# Design review of an antibody Fv against a glyoxalase-like domain-containing protein

The target was a glyoxalase-like domain-containing protein from Bacillota: MTKIIKLFKFGGKIMSETKNDKDFSIRICSIVIDCKDANTLADFYANLLGWQKHADNPEWISVRKPGIYPFLLFQEEAYYKAPVWPDTPNEQQKSIHFDFAVSDVKKAIHHAIDCGATVAPVQFSEDWTVMIDPAGHPFCICQG

The starting Fv, numbered sequentially along each chain, was: VH: EVQLVESGGGLIQPGGSLRLSCAASGLTEGLIRMSWVRQAPGKGLEWVSVIVTDRLANYADSVKGRFTISRDNSKNTLYLQMNSLRAEDTAVYYCARLYREEESWGQGTLVTVSS VL: DIQMTQSPSSLSASVGDRVTITCQASQDIGFLLNWYQQKPGKAPKLLIYDIDNLQTGVPSRFSGSGSGTDFTFTISSLQPEDIATYYCQQDLSPEGTFGQGTRLEIK

Computed backbone of the complex, before any changes:
Amino acid sequence: MTKIIKLFKFGGKIMSETKNDKDFSIRICSIVIDCKDANTLADFYANLLGWQKHADNPEWISVRKPGIYPFLLFQEEAYYKAPVWPDTPNEQQKSIHFDFAVSDVKKAIHHAIDCGATVAPVQFSEDWTVMIDPAGHPFCICQG
Amino acid sequence: EVQLVESGGGLIQPGGSLRLSCAASGLTEGLIRMSWVRQAPGKGLEWVSVIVTDRLANYADSVKGRFTISRDNSKNTLYLQMNSLRAEDTAVYYCARLYREEESWGQGTLVTVSS
Amino acid sequence: DIQMTQSPSSLSASVGDRVTITCQASQDIGFLLNWYQQKPGKAPKLLIYDIDNLQTGVPSRFSGSGSGTDFTFTISSLQPEDIATYYCQQDLSPEGTFGQGTRLEIK
């Protein structure tokens, strides 16, 4: 099926219209991560990913790699409470988390620890490893 | 060939202060995940403190509030500021890099706290 | 906090003996267990990382095994230069904690 539709002037034949996209576009430009100390958490993710930290404004701290979206934003919250792992009734619940696909799981776990993460004390799968970042957010390392 | 050399140990009275230094060379990624580990005479190894970044450090409960780990990346030097010293802080203090296969230890520096 | 308990606290053995030291963690630590050797008057030295991987330059008579909470360090044929104290260490976080140590002496 050709996607090239130019003119409705072709005789009585209306060319079939294949639309591969909507009439507008959506993309994720950033993910905002709540924390108590944005500089400390941004350092962790910049070191983990090998991305650049942008901290010119202490109230607007990001971690980015040129040309790669989304980038990470770190937002200090006055009432931030770290999630409790594992899920426990009436305690602060986790929410959105990262899954990081890696080429070598053991090396990636060591790298994350060297950057400041902790292996979560309770694990539920052999297919991924739950880590805790310096702000208390759980995230997963899995084989890519 | 990572090399770590501690200095600053000595004899001090209870309540006193001391600052230990650890000069590092041969590091490939700087002073990331640097630790102090101590060993009281005739006893085992006890983790004291770790610094991961200038803003991310942690301490054993026994020294929390009294000891401060820091680093000067321009001098490749790790520090441990020890305040309010107690007799039970008497130990050989090791500077250690416990970083994957770049593991390294200094020779240790003796701190003796006695009245 | 993760407690690491070693057994025995000390032992004597003859040259050529098989020596076994155990380490028990208070919770599941996965594969994140290391073994250190400390010779008298010297700094500790990493021998085995991640349960069973020998550090470069470590003789093949040293080995490690185990999983979860129970780990074993073995010297297959004890040599005079193996006189040392041996420590296990958990490595789940940048802090890491050590077992209390096992002093090994030659008869």

All structures here were modelled, and all effects on binding were predicted from those models rather than measured.

## Light CDR3 and the target loop around Thr118

The first variant carried light Ser93Gly, removing a side chain that lay against target Thr118. What the edit produced was tighter predicted binding, and this variant became the reference, the design on which further edits were made and judged. The glycine only brushed target Ile113, Ala117 and Thr118, while light Pro94 shifted from target Ile113 and Gly116 onto Thr118. Glycine's backbone freedom may have let the two loops settle together more comfortably.

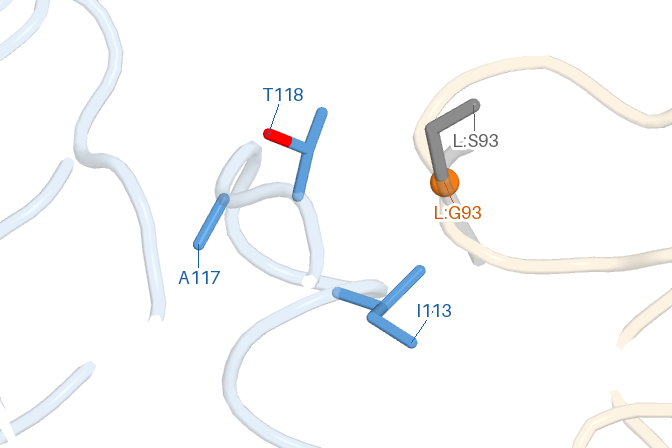
Light Ser93Gly is shown with the old residue in gray, the new one in orange and target Ile113, Ala117 and Thr118 in blue. Here and below, any dashes link polar atoms that lie close in one sampled model; the text follows the consensus of the predictions, so the two can differ.

Light Pro94Val replaced the proline that now rested on target Thr118. With this edit, binding would probably be compromised, so the proline stayed. Valine reached the same threonine, and the contacts did not explain the loss. Proline's ring may have helped hold the loop in shape.

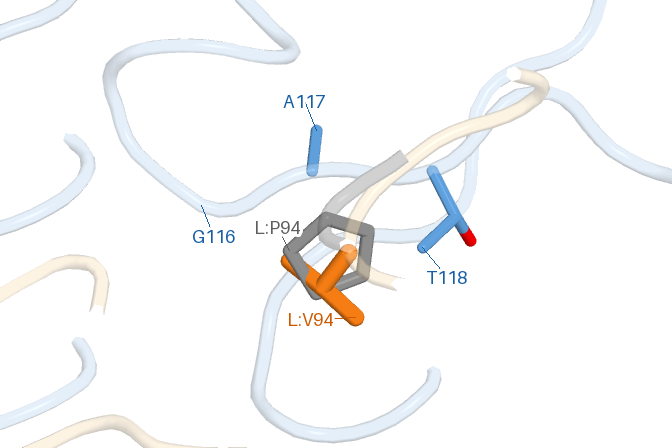
Light Pro94Val is shown beside target Gly116, Ala117 and Thr118.

## The heavy loops at target Asp114 and Pro134

Heavy Tyr99Phe took the hydroxyl off a CDR3 ring that leaned on target Asp114. The edit seemed to do nothing appreciable to predicted binding and was not kept. Phenylalanine made no lasting contact with the target, which suggested that the tyrosine's contact had contributed little.

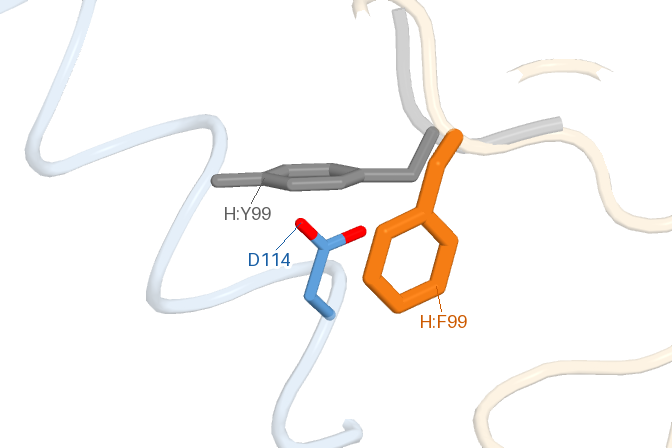
Heavy Tyr99Phe is shown with target Asp114.

Heavy Leu56Asp put a carboxylate in CDR2, where leucine had nestled among target Thr40, Gly116 and Pro134. The edit sharply decreased the binder's predicted affinity and was dropped. The complex could not be modelled reliably, leaving the new contacts unknown. A short, charged side chain would probably cover this uncharged patch poorly and pay a price for shedding its water.

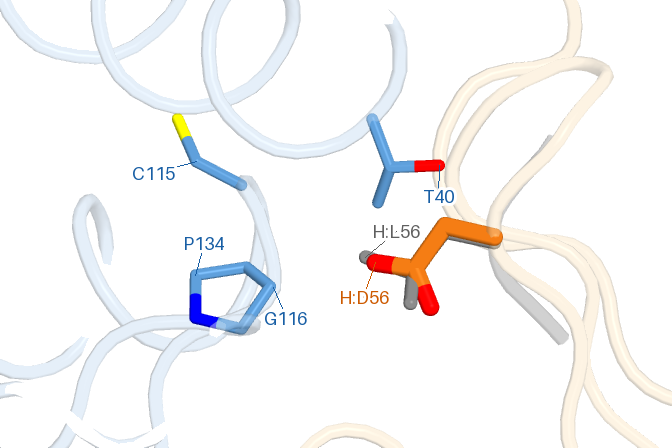
Heavy Leu56Asp is shown among target Thr40, Cys115, Gly116 and Pro134.

## The target helix from Lys106 to Asp114

Light Phe31Ser removed a CDR1 ring that lay across target Lys106 and Ile109. Relative to the reference, the edit seemed to strongly disfavor complex formation in the model, and it was discarded. No dependable arrangement of the complex emerged. Serine was probably too small and polar to cover the isoleucine and the hydrocarbon stem of the lysine.

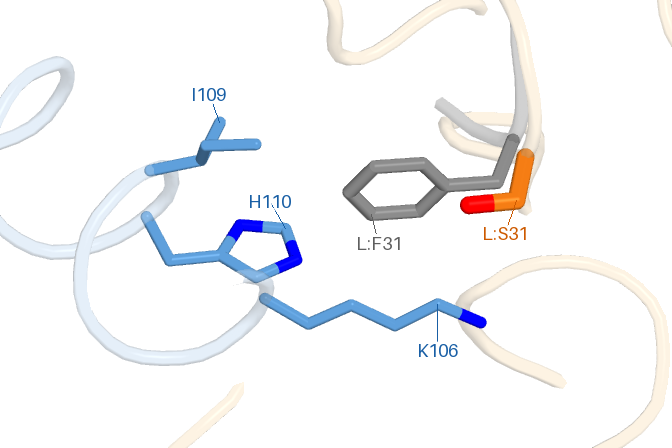
Light Phe31Ser is overlaid on the reference pose, near target Lys106, Ile109 and His110.

Heavy Arg100Tyr exchanged a CDR3 arginine that rested against target His110 and hydrogen-bonded to it. What this produced was essentially unaltered predicted binding, and the arginine remained. Tyrosine still lay against the histidine but lacked the hydrogen bond, while heavy Arg97 gained a salt bridge to target Asp114. The gain may have offset the loss.

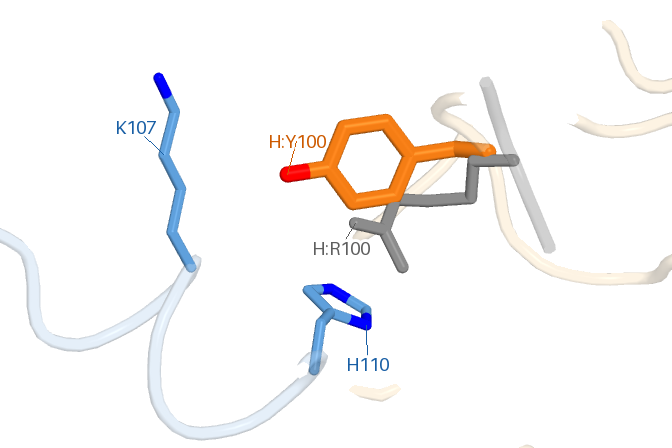
Heavy Arg100Tyr is shown with target Lys107 and His110.

Heavy Tyr99Gln substituted a flexible amide for the ring touching target Asp114. If this edit were made, binding would probably be almost untouched, so the reference stood. Glutamine only grazed the aspartate, again suggesting that this position did not need an aromatic ring.

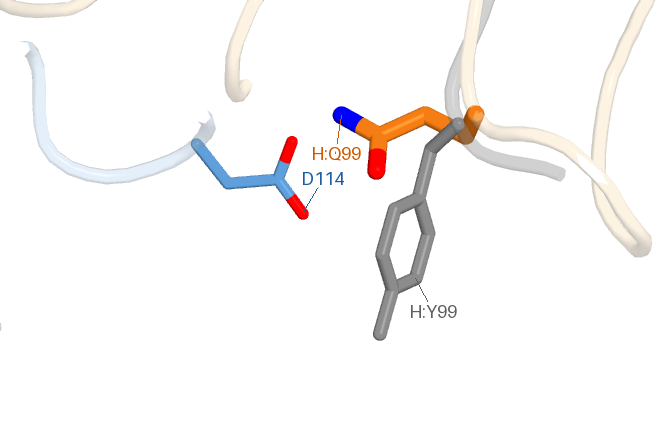
Heavy Tyr99Gln is shown next to target Asp114.

Light Asp50Gly removed a CDR2 side chain that sat against target His110 and formed a hydrogen bond with it. The edit seemed to hurt predicted binding badly and was set aside. The model could not place the Fv with confidence. Loss of the histidine's polar partner was a plausible cause, although glycine might also have loosened the loop.

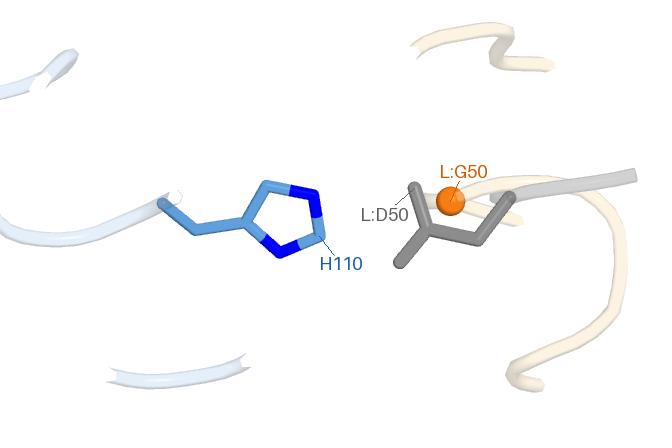
Light Asp50Gly is shown with target His110.

## Both chains along the target helix and adjoining loop

Heavy Arg33Lys/light Pro94Gln changed a CDR1 arginine salt-bridged to target Asp114, together with the proline on target Thr118. The pair decreased the binder's predicted affinity and was not retained. Lysine made no salt bridge and only skimmed target Ile113 and Asp114. Glutamine kept the Thr118 contact and added a hydrogen bond to the backbone of target Gly116. That bond apparently did not make up for losing the arginine's longer reach, the proline's rigidity or both.

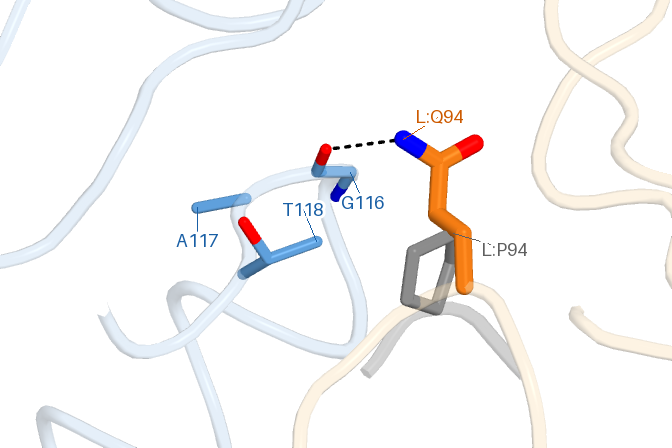
Light Pro94Gln is shown beside target Gly116, Ala117 and Thr118.

Heavy Arg100Leu/light Phe31Leu replaced both the arginine bonded to target His110 and the ring covering target Lys106 and Ile109. Against the reference, the pair was predicted to strongly disfavor complex formation, and it was dropped. There was no trustworthy structure to inspect. Leucine is neither flat nor able to hydrogen-bond through its side chain, which might have mattered at either site. Earlier variants cast more suspicion on the loss of the phenylalanine, but neither leucine was tested alone.

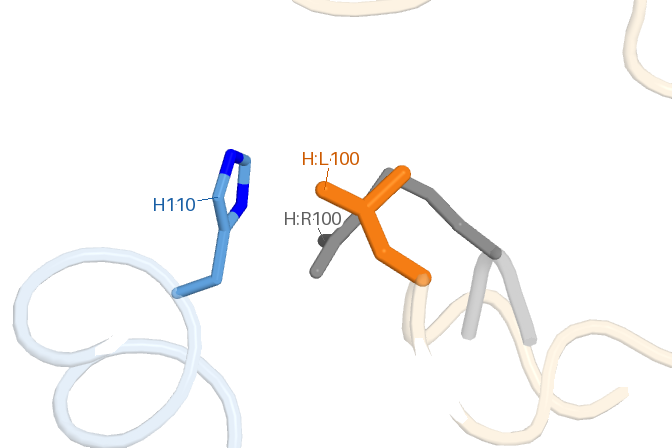
Heavy Arg100Leu is shown near target His110.

## Heavy CDR2 near target Thr40, with heavy CDR3

Heavy Arg55Ser removed an arginine that touched target Asn39 and lay near the like charge of target Lys53. What the edit produced in the prediction was much the same binding, and it was not adopted. Serine formed a hydrogen bond to target Thr40. This bond and the relief from repulsion may have just balanced the lost contact.

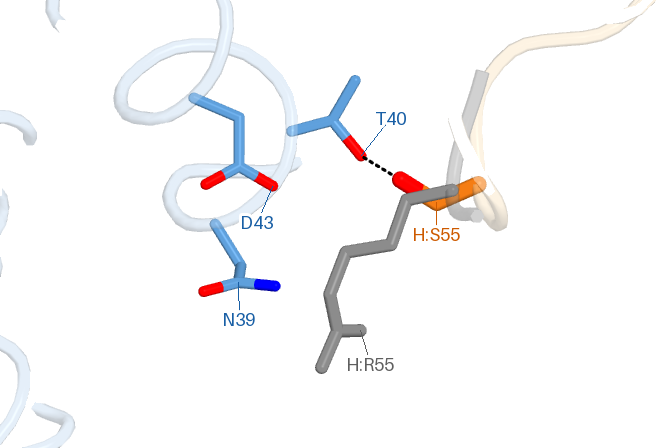
Heavy Arg55Ser is shown with target Asn39, Thr40 and Asp43.

Heavy Arg55Thr/Tyr99Leu changed that same arginine beside target Asn39, along with the tyrosine on target Asp114. With both edits, binding would probably be improved, and this variant became the reference. Threonine hydrogen-bonded to target Thr40, the new leucine made only glancing contact with Asp114, and heavy Leu56 lost its contact with target Gly116. Threonine's extra methyl group may have positioned its hydroxyl better than serine could, but the gain could not be assigned to either edit.

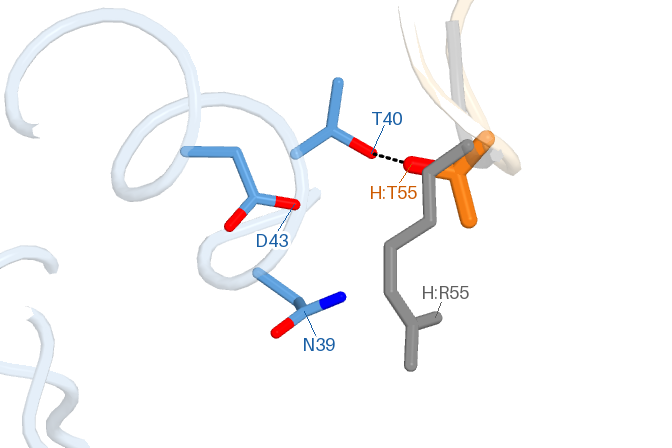
Heavy Arg55Thr is shown with target Asn39, Thr40 and Asp43.

## Heavy and light contacts from target Lys106 to Val119

Heavy Val52Leu/heavy Leu99His/light Phe31Met altered the valine against target Cys115 and Gly116, the leucine grazing target Asp114, and the ring on target Lys106 and Ile109. The combination seemed to hurt predicted binding severely and was discarded. Modelling gave no reliable complex. The result fitted a need for the ring at light position 31, as with serine and leucine there, although the heavy edits could also have contributed.

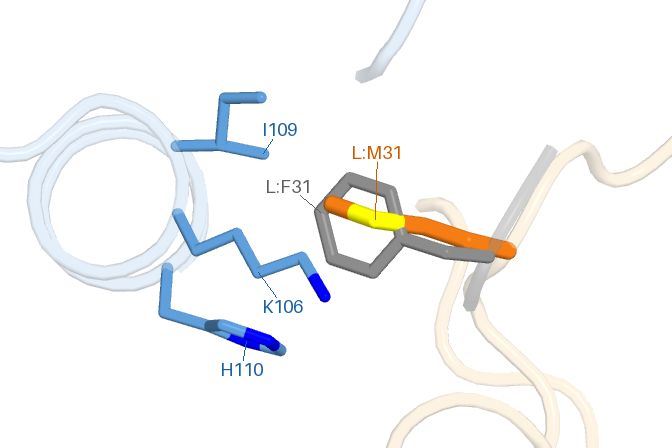
Light Phe31Met is shown beside target Lys106, Ile109 and His110.

Heavy Leu99Gln/light Asp91Gly changed two CDR3 residues that only just reached target Asp114 and Ile113, respectively. The pair greatly decreased computed affinity, and the reference stayed as it was. Both new residues kept those faint contacts. Elsewhere, heavy Thr55 gained a backbone hydrogen bond to target Thr40, while heavy Arg100 lost a salt bridge that it made to Asp114 in the reference. Since glutamine had been tolerated at heavy position 99, the light edit was the likelier cause, perhaps because the aspartate had supported the surrounding loops.

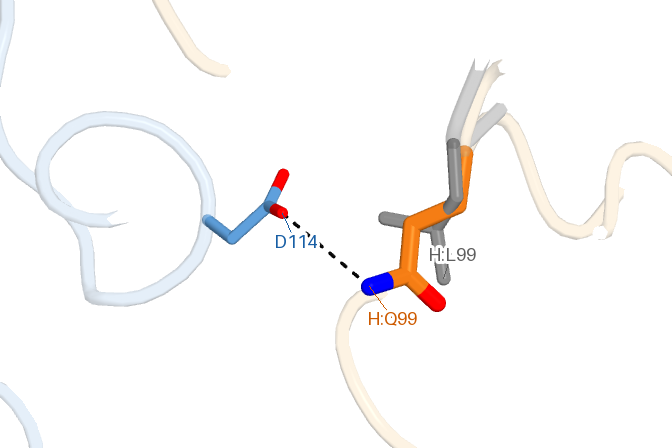
Heavy Leu99Gln is shown with target Asp114.

Heavy Val52Thr/light Asp50Glu/light Leu92Glu replaced the valine on target Cys115 and Gly116, the aspartate bonded to target His110, and a leucine that lay against target Val119 and shared a backbone hydrogen bond with it. Relative to the reference, these edits were predicted to make complex formation far less favorable, and none was kept. The binding geometry was too uncertain to read. A charge beside the target's valine, an overlong partner for its histidine, or a hydroxyl at heavy position 52 could each have been responsible.

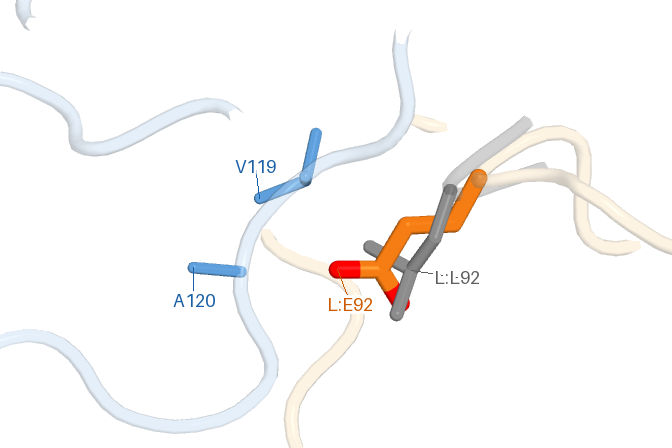
Light Leu92Glu is shown next to target Val119 and Ala120.

Heavy Val52Ile added one carbon to the side chain resting on target Cys115 and Gly116. What it produced was practically unchanged predicted binding, so valine remained. Isoleucine met the same two residues, suggesting that the site had room for a slightly larger branched side chain but gained nothing from it.

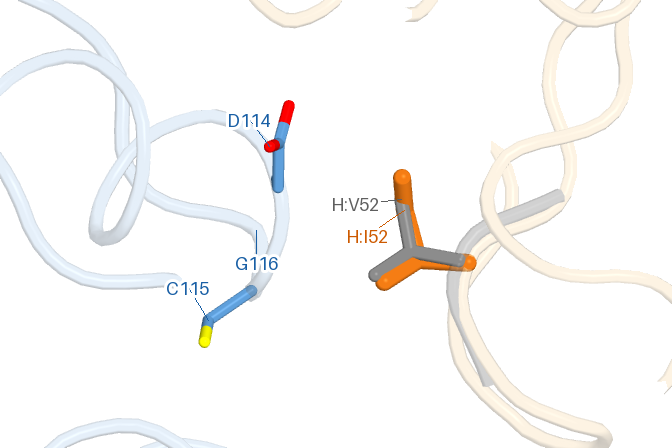
Heavy Val52Ile is shown with target Asp114, Cys115 and Gly116.

Heavy Leu99Gln/light Ile29Val/light Gly96Ile changed the leucine at the edge of target Asp114 and two residues that had no persistent contact with the target. If these edits were made, binding would probably be improved, and the variant became the reference. Glutamine only brushed Asp114, and neither light residue engaged the target, but heavy Arg33 gained a contact with target Ile113. Altered packing within the Fv may have adjusted its loops, although no single edit could be credited.

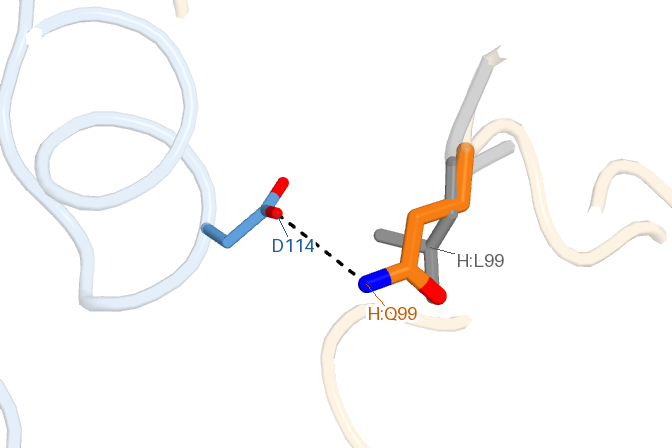
Heavy Leu99Gln is shown beside target Asp114.

## The interface as a whole

That last reference was the best design, carrying heavy Arg55Thr/Tyr99Gln and light Ile29Val/Ser93Gly/Gly96Ile. Its predicted binding was far better than that of the starting Fv, and its interface was modelled with confidence.

Its sequence was: VH: EVQLVESGGGLIQPGGSLRLSCAASGLTEGLIRMSWVRQAPGKGLEWVSVIVTDTLANYADSVKGRFTISRDNSKNTLYLQMNSLRAEDTAVYYCARLQREEESWGQGTLVTVSS VL: DIQMTQSPSSLSASVGDRVTITCQASQDVGFLLNWYQQKPGKAPKLLIYDIDNLQTGVPSRFSGSGSGTDFTFTISSLQPEDIATYYCQQDLGPEITFGQGTRLEIK

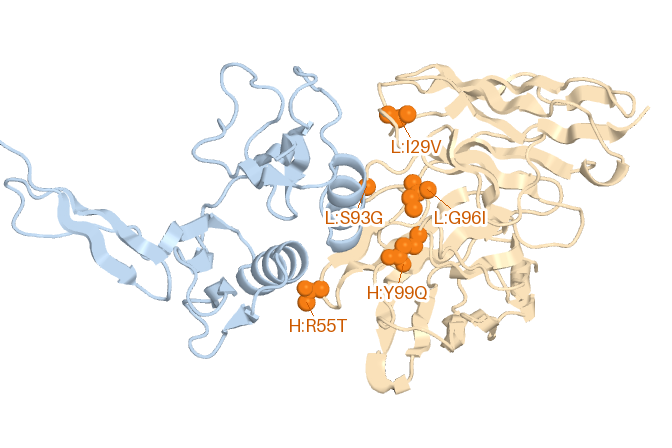
The whole final complex is shown with the target in pale blue, the binder in pale orange and the side chains that differ from the start as orange spheres.

Along the target helix, the predictions favored an aromatic ring at light position 31 over Lys106 and Ile109, and an aspartate at light position 50 bonded to His110. The best design also kept heavy Arg33 against target Ile113 and Asp114, and heavy Arg100 bonded to His110 and Asp114, although tyrosine had served about as well at position 100 in an earlier variant.

Beyond that helix, they favored nonpolar cover: heavy Leu56 on target Thr40 and Pro134, and valine or isoleucine at heavy position 52 on Cys115 and Gly116. Light Leu32 and Leu92 covered target Val119, though neither was tested alone. Light Gly93 and Pro94 suited target Thr118, with the glycine ultimately forming a backbone hydrogen bond to it. Heavy Thr55 offered target Thr40 a small polar partner, while heavy position 99 accepted several kinds of side chain.

The predictions argued against aspartate at heavy position 56, valine at light position 94, and stripping away the side chains of light Phe31 or Asp50. On the weaker evidence of combined edits, they also discouraged shortening heavy Arg33, putting a charge at light position 92, and removing light Asp91, however little that residue appeared to touch the target.